Mutations in an antibody Fv designed against the protease Prp

The target is the ribosomal processing cysteine protease Prp from Proteinivoraceae.

Target sequence: MVKVSFKKEKENYVGYEIVGHSGYSQHGEDIVCAAISALAQTTLLGIKKLVTEDLTYDVRSGYLKVTYPKKLTEKQRADVNLLTEAMFLGLREIEKQYEKYLKVSIVSI

Starting Fv sequence: VH: QVQLQQSGPELVRPGVSVKISCKGSGYIFAFNFMHWVKQSHAESLEWIGVIHPLFESINYNQKFKDKATMTVDISSSTAYLELARLTSEDSAIYYCARNASLGKVIDYWGQGTLVTVSS VL: DIVMTQTPKFLLVSAGDKVTITCKASQSIDDYLTWYQQKPGQSPKLLIYYASNRFAGVPDRFTGSGYGTDFTFTISTVQAEDLAVYFCQQSYSSTWTFGGGTKVEIK

Computed backbone of the complex, before any changes:
Amino acid sequence: MVKVSFKKEKENYVGYEIVGHSGYSQHGEDIVCAAISALAQTTLLGIKKLVTEDLTYDVRSGYLKVTYPKKLTEKQRADVNLLTEAMFLGLREIEKQYEKYLKVSIVSI
Amino acid sequence: QVQLQQSGPELVRPGVSVKISCKGSGYIFAFNFMHWVKQSHAESLEWIGVIHPLFESINYNQKFKDKATMTVDISSSTAYLELARLTSEDSAIYYCARNASLGKVIDYWGQGTLVTVSS
Amino acid sequence: DIVMTQTPKFLLVSAGDKVTITCKASQSIDDYLTWYQQKPGQSPKLLIYYASNRFAGVPDRFTGSGYGTDFTFTISTVQAEDLAVYFCQQSYSSTWTFGGGTKVEIK
Repeated sequence: MVKVSFKKEKENYVGYEIVGHSGYSQHGEDIVCAAISALAQTTLLGIKKLVTEDLTYDVRSGYLKVTYPKKLTEKQRADVNLLTEAMFLGLREIEKQYEKYLKVSIVSI
Repeated sequence: QVQLQQSGPELVRPGVSVKISCKGSGYIFAFNFMHWVKQSHAESLEWIGVIHPLFESINYNQKFKDKATMTVDISSSTAYLELARLTSEDSAIYYCARNASLGKVIDYWGQGTLVTVSS
Repeated sequence: DIVMTQTPKFLLVSAGDKVTITCKASQSIDDYLTWYQQKPGQSPKLLIYYASNRFAGVPDRFTGSGYGTDFTFTISTVQAEDLAVYFCQQSYSSTWTFGGGTKVEIK
């Protein structure tokens, strides 16, 4: 099962974390894994290249964590929220068909 | 149809550096981890390290930290392993190997590159 | 580093025999254990991932089991084409390590 958690402070996303785990399919279901990976990596790439290079991330086999800067302009905050919301919506659609393989959550802090 | 095509055999003298290549095809090179593995003989496999091409996140086996340098060129879908200050102990077959970013499993291996260090 | 102790080092068997290979980790690796097959002159091929899952195209005579420190790989009815060296490998820790290999010969 892949677990994706988004962290929010009030209305603002502050980061996301993905943990891939044992027992997730390698064949016949690797399309689902590839889709989750593409959404998560594209969001990280998009924020890094289009919004701000001042973010932290940890990319390891079976693990991705992205933490947004605390100091963002109003435009940067809106852009980060938009890109992160798009990722969340895409993952929610995948979760609806693949709930045995993907869990998506939002954690308020 | 994932394929990892490695560069050809290297015969080199001690003290020289060598750089071997691994071209990935049939998958998205930028999004997937690339590993390097040394095989000194039929029953000796050693993990050298892993690199993520897009974000260039690198983890070396400490044994190889001062020996090996991993790099990538996304535009050519090619990973590189450079071995410095070669000795006879570096004579081995070197494999590139891929794992998908959400797993902890190598699923595809290159054909291997033989490095022979002779005096 | 996590040491992977693989036994036996060598097996000479007849076609149709059952092959059993064990792999012991020096500490718990949960189920982060992979089995590879390396035929003569070839690169390794993935057989079993996460201790017990067969990779696509792998015949059902190949099975794996275990959790924690003790893992078992079995070929239920060995065939001539199964002549190879078999490796276990852990991916639990930040440094991945292999077992010493088991050479299986068919005669």

All structures and binding effects described here come from computation rather than measurement.

The first variant carries H:N99F (H: and L: mark the binder's heavy and light chains, target residues have no prefix, and each chain is numbered sequentially). In CDR-H3, H:N99 hydrogen bonds to S61. With the mutation in place, the binder is predicted to underperform the starting design, which remains the incumbent, or best design so far. Phenylalanine rests against S61 but cannot supply the hydrogen bond, probably a poor trade beside a small polar residue.

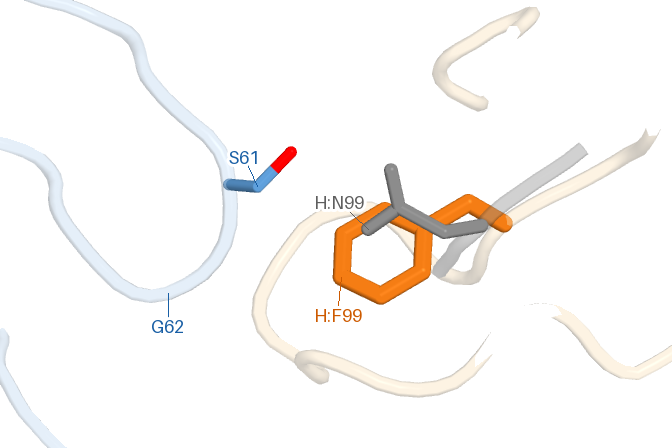
H:N99F is shown with S61 and G62, with the old side chain in gray, the new one in orange and target residues in blue. Only one of the repeated predictions is pictured each time, with dashes for its possible hydrogen bonds; the text follows the consensus of the predictions, so the two can differ.

L:Y32F removes the hydroxyl from a CDR-L1 tyrosine that grazes H21 and S22. Its computed effect on binding is neutral, and the incumbent is kept. The remaining ring packs against H21, suggesting that the hydroxyl contributes little.

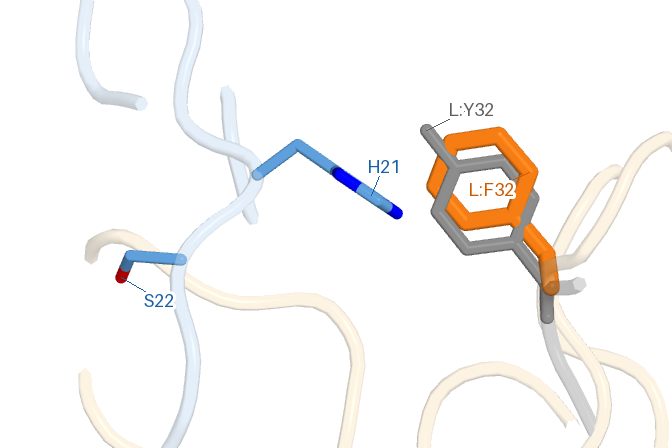
L:Y32F is shown with target H21 and S22.

H:F55P replaces a CDR-H2 ring that lies against Q41, L44, Y57 and V59. Computationally, this binder binds far less favorably than the incumbent. Proline keeps the hydrophobic partners but loses Q41, and new hydrogen bonds from L:D31 to H21 and L:Y49 to S25 do not compensate. It likely covers the patch less fully and may also distort the loop.

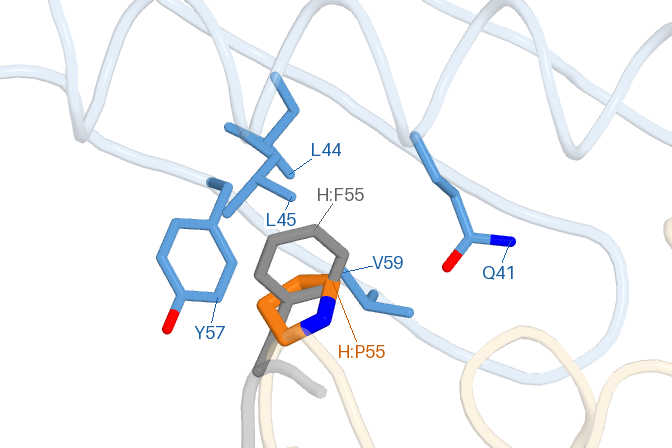
H:F55P is shown with target Q41, L44, L45, Y57 and V59.

H:S57V/L:W96H alters a CDR-H2 serine touching V59 and a CDR-L3 tryptophan that just reaches S61. In silico, affinity declines relative to the incumbent. Valine still meets V59, histidine makes no lasting contact, and L:D31 gains a hydrogen bond to H21. The tryptophan may support the neighboring loops, although neither mutation is tested alone.

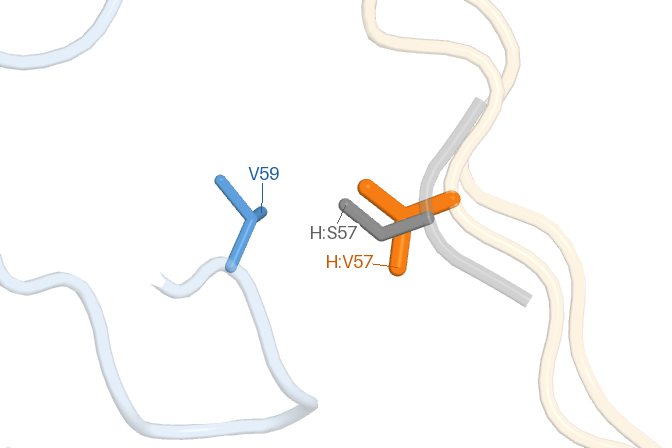
H:S57V is shown with target V59.

In H:F31S/L:A56Q, the original CDR-H1 phenylalanine packs against A38 and Q41 and bonds to Q41 through its backbone, while the CDR-L2 alanine brushes H27. The predicted outcome, compared with the incumbent, is a loss. Serine retains only the backbone hydrogen bond, and glutamine reaches E29. The binder shifts, adding contacts with H21, S25 and G62 but drawing H:L102 off I36. Lost aromatic packing on the target helix is a plausible cause.

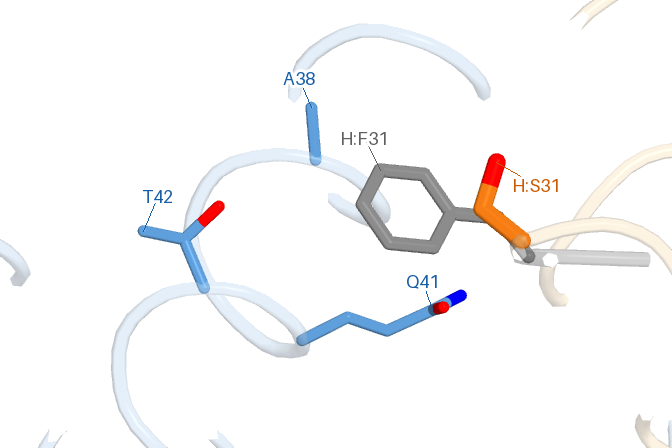
H:F31S is shown with target A38, Q41 and T42.

H:F31G/H:S101G removes the same ring along with a CDR-H3 serine that hydrogen bonds to S37 and Q41 and pairs with the G62 backbone. Set against the incumbent, its modelled binding is inferior. H:G31 keeps only the backbone bond to Q41, and H:G101 scarcely reaches S37. In the shifted pose, H:L102 trades I36 for L64 and a backbone bond to S37. The glycines probably sacrifice contact surface while loosening their loops.

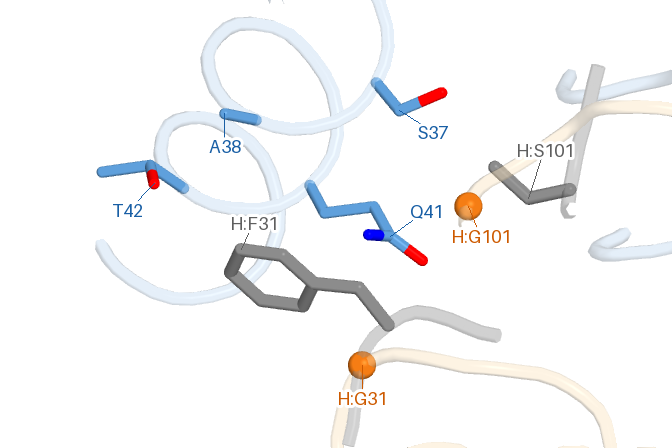
H:F31G/H:S101G is shown with target S37, A38, Q41 and T42.

H:S101P/L:Y50L changes that hydrogen-bonding serine together with a CDR-L2 tyrosine in marginal contact with H21, S22 and Y24. With both in place, the binder is predicted to outbind the incumbent, and it takes over that role. Proline gives up the serine's bonds, packs against C33 and A34, and forms a backbone hydrogen bond to Y24. Leucine settles against H21, and L:Y49 engages S25. Proline may hold CDR-H3 in a shape that suits this surface, though the gain cannot be assigned to either mutation alone.

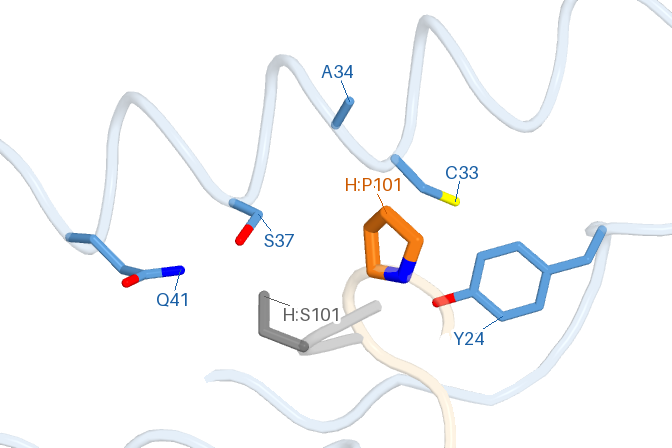
H:S101P is shown with target Y24, C33, A34, S37 and Q41.

H:P101I exchanges the new proline, with its contacts to Y24, C33 and A34, for isoleucine. The computed effect on binding, judged against the incumbent, is a large reduction. Isoleucine instead meets Q41 and V59 and pairs with the G62 backbone, while L:Y49 releases S25. Hydrophobicity alone seems insufficient here, which points to a role for proline's compact ring and restricted backbone.

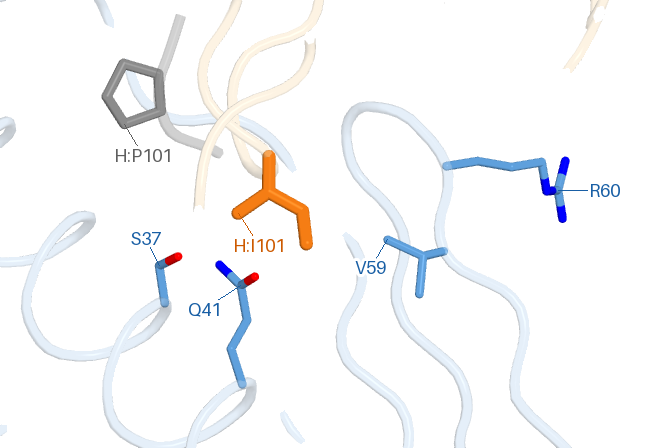
H:P101I is shown with target S37, Q41, V59 and R60, with the old binder laid onto the new pose.

H:L54F enlarges a CDR-H2 leucine that rests on L45. Computationally, its binding compares very unfavorably with that of the incumbent. Phenylalanine also rests on L45, so the contacts do not explain the drop; the rigid ring may simply fit less well.

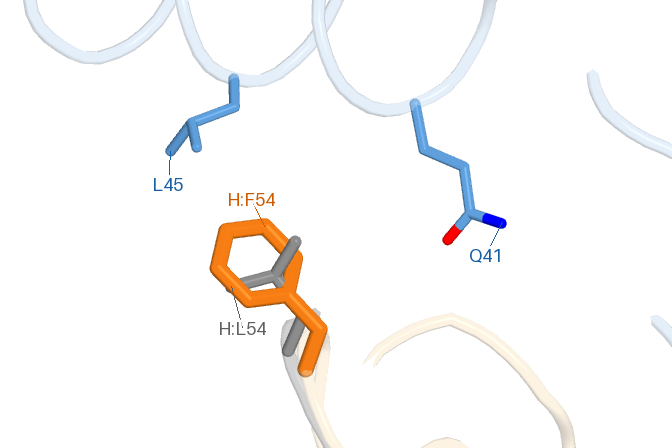
H:L54F is shown with target Q41 and L45.

H:G103Y/H:K104P alters adjacent CDR-H3 residues: a glycine whose backbone hydrogen bonds to Y24 and G62, and a lysine lying against S61. In silico, affinity falls far below that of the incumbent. Tyrosine contacts H21, D30 and C33 and bonds to D30 and, through its backbone, S61, but the glycine's bonds disappear. Proline hardly meets S61, and the pose shifts, separating H:P101 from C33 and A34 and H:F31 from A38. The new contacts apparently cannot repay the disruption of the loop's fit.

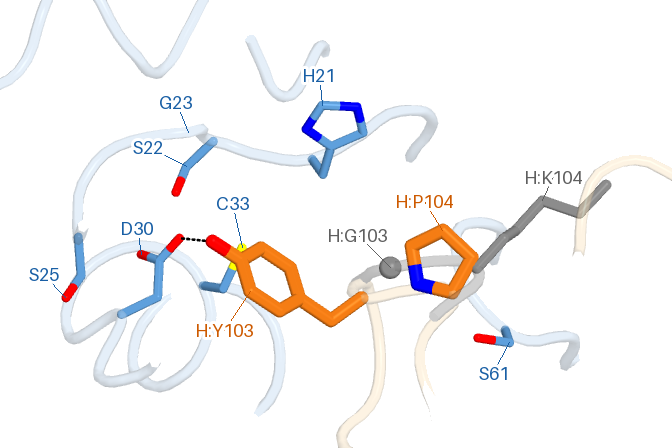
H:G103Y/H:K104P is shown with target residues including H21, D30, C33 and S61.

H:L102F/H:G103D changes the same glycine and the preceding leucine, which nestles among V2, C33, I36 and S37 and bonds to Y24 through its backbone. The predicted outcome relative to the incumbent is a large loss. The binder moves, with phenylalanine leaving V2 and C33 and reaching I18, A40 and L64, while H:P101 again leaves C33 and A34. Aspartate hydrogen bonds to H21 but sits near the like-charged D30. Repulsion, added bulk and the loss of glycine's backbone freedom may all contribute.

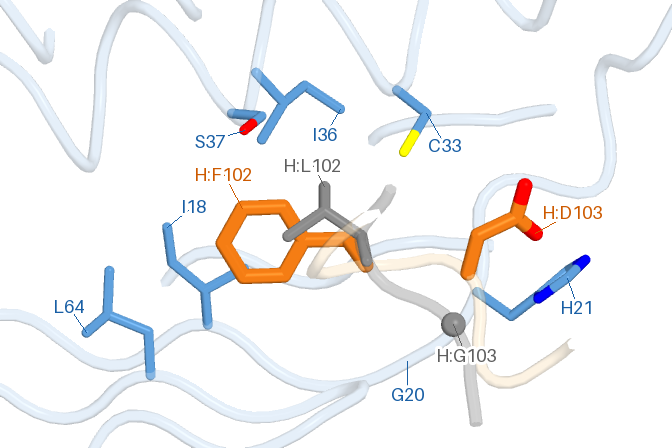
H:L102F/H:G103D is shown with target residues including I18, H21, I36, S37 and L64.

H:F33Y/H:L54V adds a hydroxyl to a CDR-H1 ring contacting V59, R60 and S61, and shortens the leucine on L45. Set against the incumbent, its modelled binding is markedly inferior. Tyrosine retains only V59, and valine nearly loses L45. As the pose shifts, H:F55 picks up L45, but H:H52 leaves V59 and H:N99 loses its bond to S61. Crowding by the hydroxyl or the shorter reach of valine could be responsible.

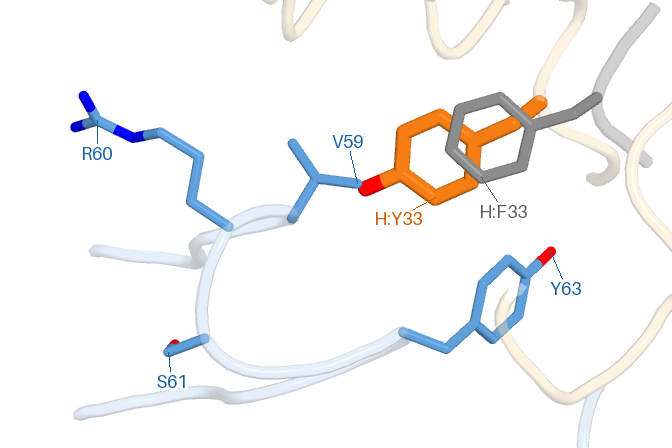
H:F33Y is shown with target V59, R60, S61 and Y63.

L:Y32S removes the CDR-L1 ring, which in the incumbent packs against H21. With serine in place, the binder is expected to match the incumbent, and the mutation is not adopted. Serine has no persistent partner, and L:Y49 stops packing against S25. As with L:Y32F, the result suggests that this position matters little.

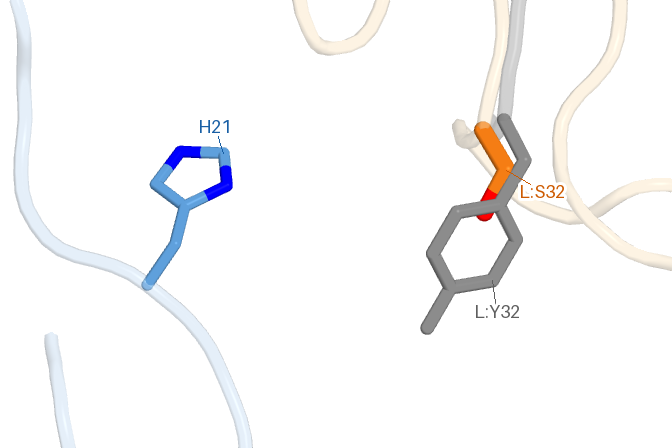
L:Y32S is shown with target H21.

H:F33L puts leucine in place of the CDR-H1 phenylalanine lying across V59, R60 and S61. The computed effect on binding is an improvement, and this variant becomes the incumbent. Leucine keeps R60 and S61 but gives up V59, so added contact does not account for the gain. A smaller, more flexible side chain may sit more comfortably against the end of this strand.

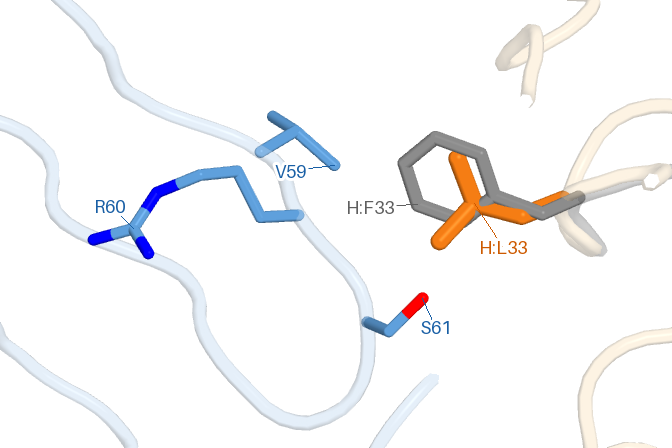
H:F33L is shown with target V59, R60 and S61.

L:F55N replaces a CDR-L2 phenylalanine that has no stable contact with the target. Computationally, the variant binds comparably to the incumbent, which is retained. Asparagine finds no partner either, which probably explains why the change in polarity has so little effect.

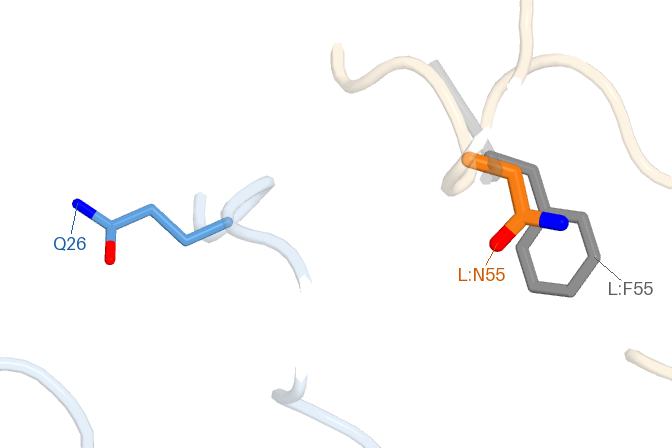
L:F55N is shown with target Q26.

H:P101Y/L:F55S changes that same phenylalanine and the CDR-H3 proline, here packed against C33. In silico, affinity declines relative to the incumbent. Tyrosine contacts Y24, C33 and A34, serine skims Y24 and S25, and H:L54 loses L45. Because L:F55N is tolerated and H:P101I is not, removal of the proline is the likelier cause.

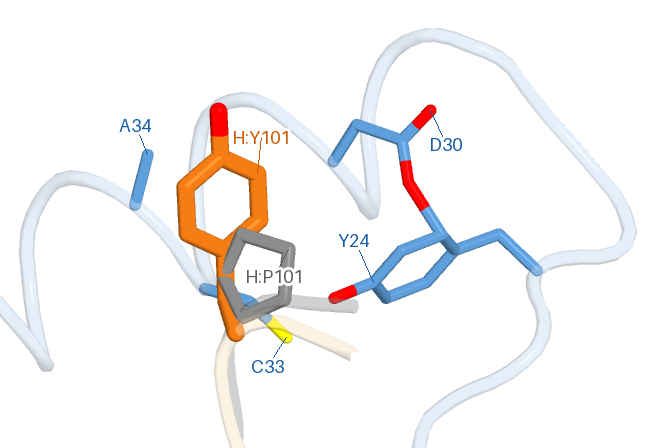
H:P101Y is shown with target Y24, D30, C33 and A34.

L:Y49I alters a framework tyrosine beside CDR-L2 that now lies against G23. The predicted binding outcome is a gain, making this variant the incumbent. Isoleucine packs against Y24, while L:N53 takes over the contact with G23. The shorter, branched side chain probably offers Y24 a hydrophobic surface and lets the target loop settle against the light chain.

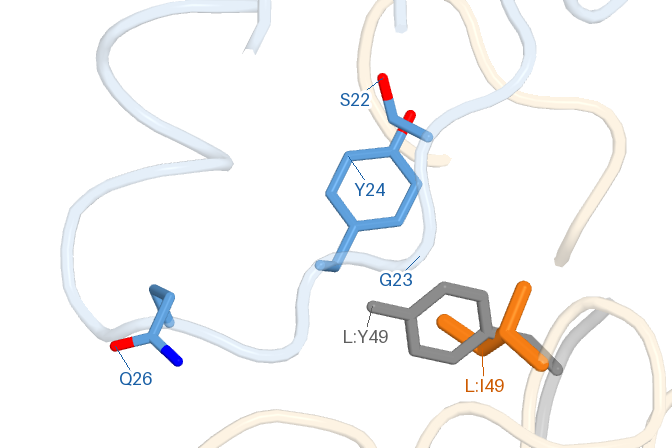
L:Y49I is shown with target S22, G23, Y24 and Q26.

H:L102I moves the branch point of the CDR-H3 leucine, now seated among V2, I18, I36 and S37. Set against the incumbent, its modelled binding is inferior. Isoleucine keeps those partners and adds C33, and new contacts form elsewhere with R60 and S37. However, H:N99 disengages from S61 and H:P101 loses its backbone bond to Y24. Branching next to the backbone may shift the loop enough to break these polar interactions.

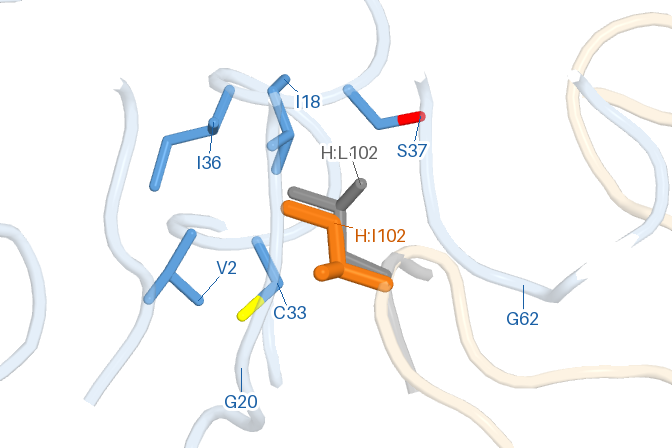
H:L102I is shown with target residues including V2, I18, C33, I36 and S37.

The best design overall carries H:F33L/H:S101P/L:Y49I/L:Y50L. It is predicted to bind far better than the starting Fv, and its interface is modelled with confidence.

Final Fv sequence: VH: QVQLQQSGPELVRPGVSVKISCKGSGYIFAFNLMHWVKQSHAESLEWIGVIHPLFESINYNQKFKDKATMTVDISSSTAYLELARLTSEDSAIYYCARNAPLGKVIDYWGQGTLVTVSS VL: DIVMTQTPKFLLVSAGDKVTITCKASQSIDDYLTWYQQKPGQSPKLLIILASNRFAGVPDRFTGSGYGTDFTFTISTVQAEDLAVYFCQQSYSSTWTFGGGTKVEIK

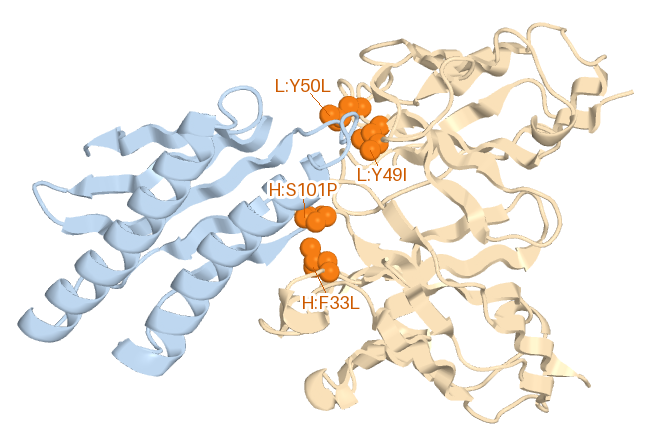
The final complex is shown with the target in pale blue, the binder in pale orange and side chains that differ from the start as orange spheres.

Against this target, the predictions favor a precisely shaped CDR-H3. H:P101 lies against C33 and A34, H:L102 fills the largely hydrophobic site formed by V2, I18, I36 and S37, the H:G103 backbone bonds to Y24 and G62, and H:N99 gives S61 a polar partner. Aromatic replacements in this stretch, isoleucine in place of H:P101 or H:L102, and an acid near D30 all accompany weaker predicted binding, although several are tested only in pairs.

The other heavy-chain loops cover the target's helix and strand. The predictions favor keeping the rings of H:F31, against A38 and Q41, and H:F55, across Q41, L44, L45, Y57 and V59, with H:H52 hydrogen bonding to Q41. Leucine is preferred to phenylalanine at H:L33, beside R60 and S61, and at H:L54, on L45.

On the light chain, the aliphatic L:I49 and L:L50 are favored against the loop from H21 to Y24, though the leucine is never tested alone. L:Y32 and L:F55 tolerate substitution where tested singly, but L:F55 contacts Y24 in the final design and may be less free there. Overall, the predictions favor compact side chains that preserve the pose and the hydrogen bonds to Y24, S61 and G62, and they disfavor extra contacts gained by displacing CDR-H3.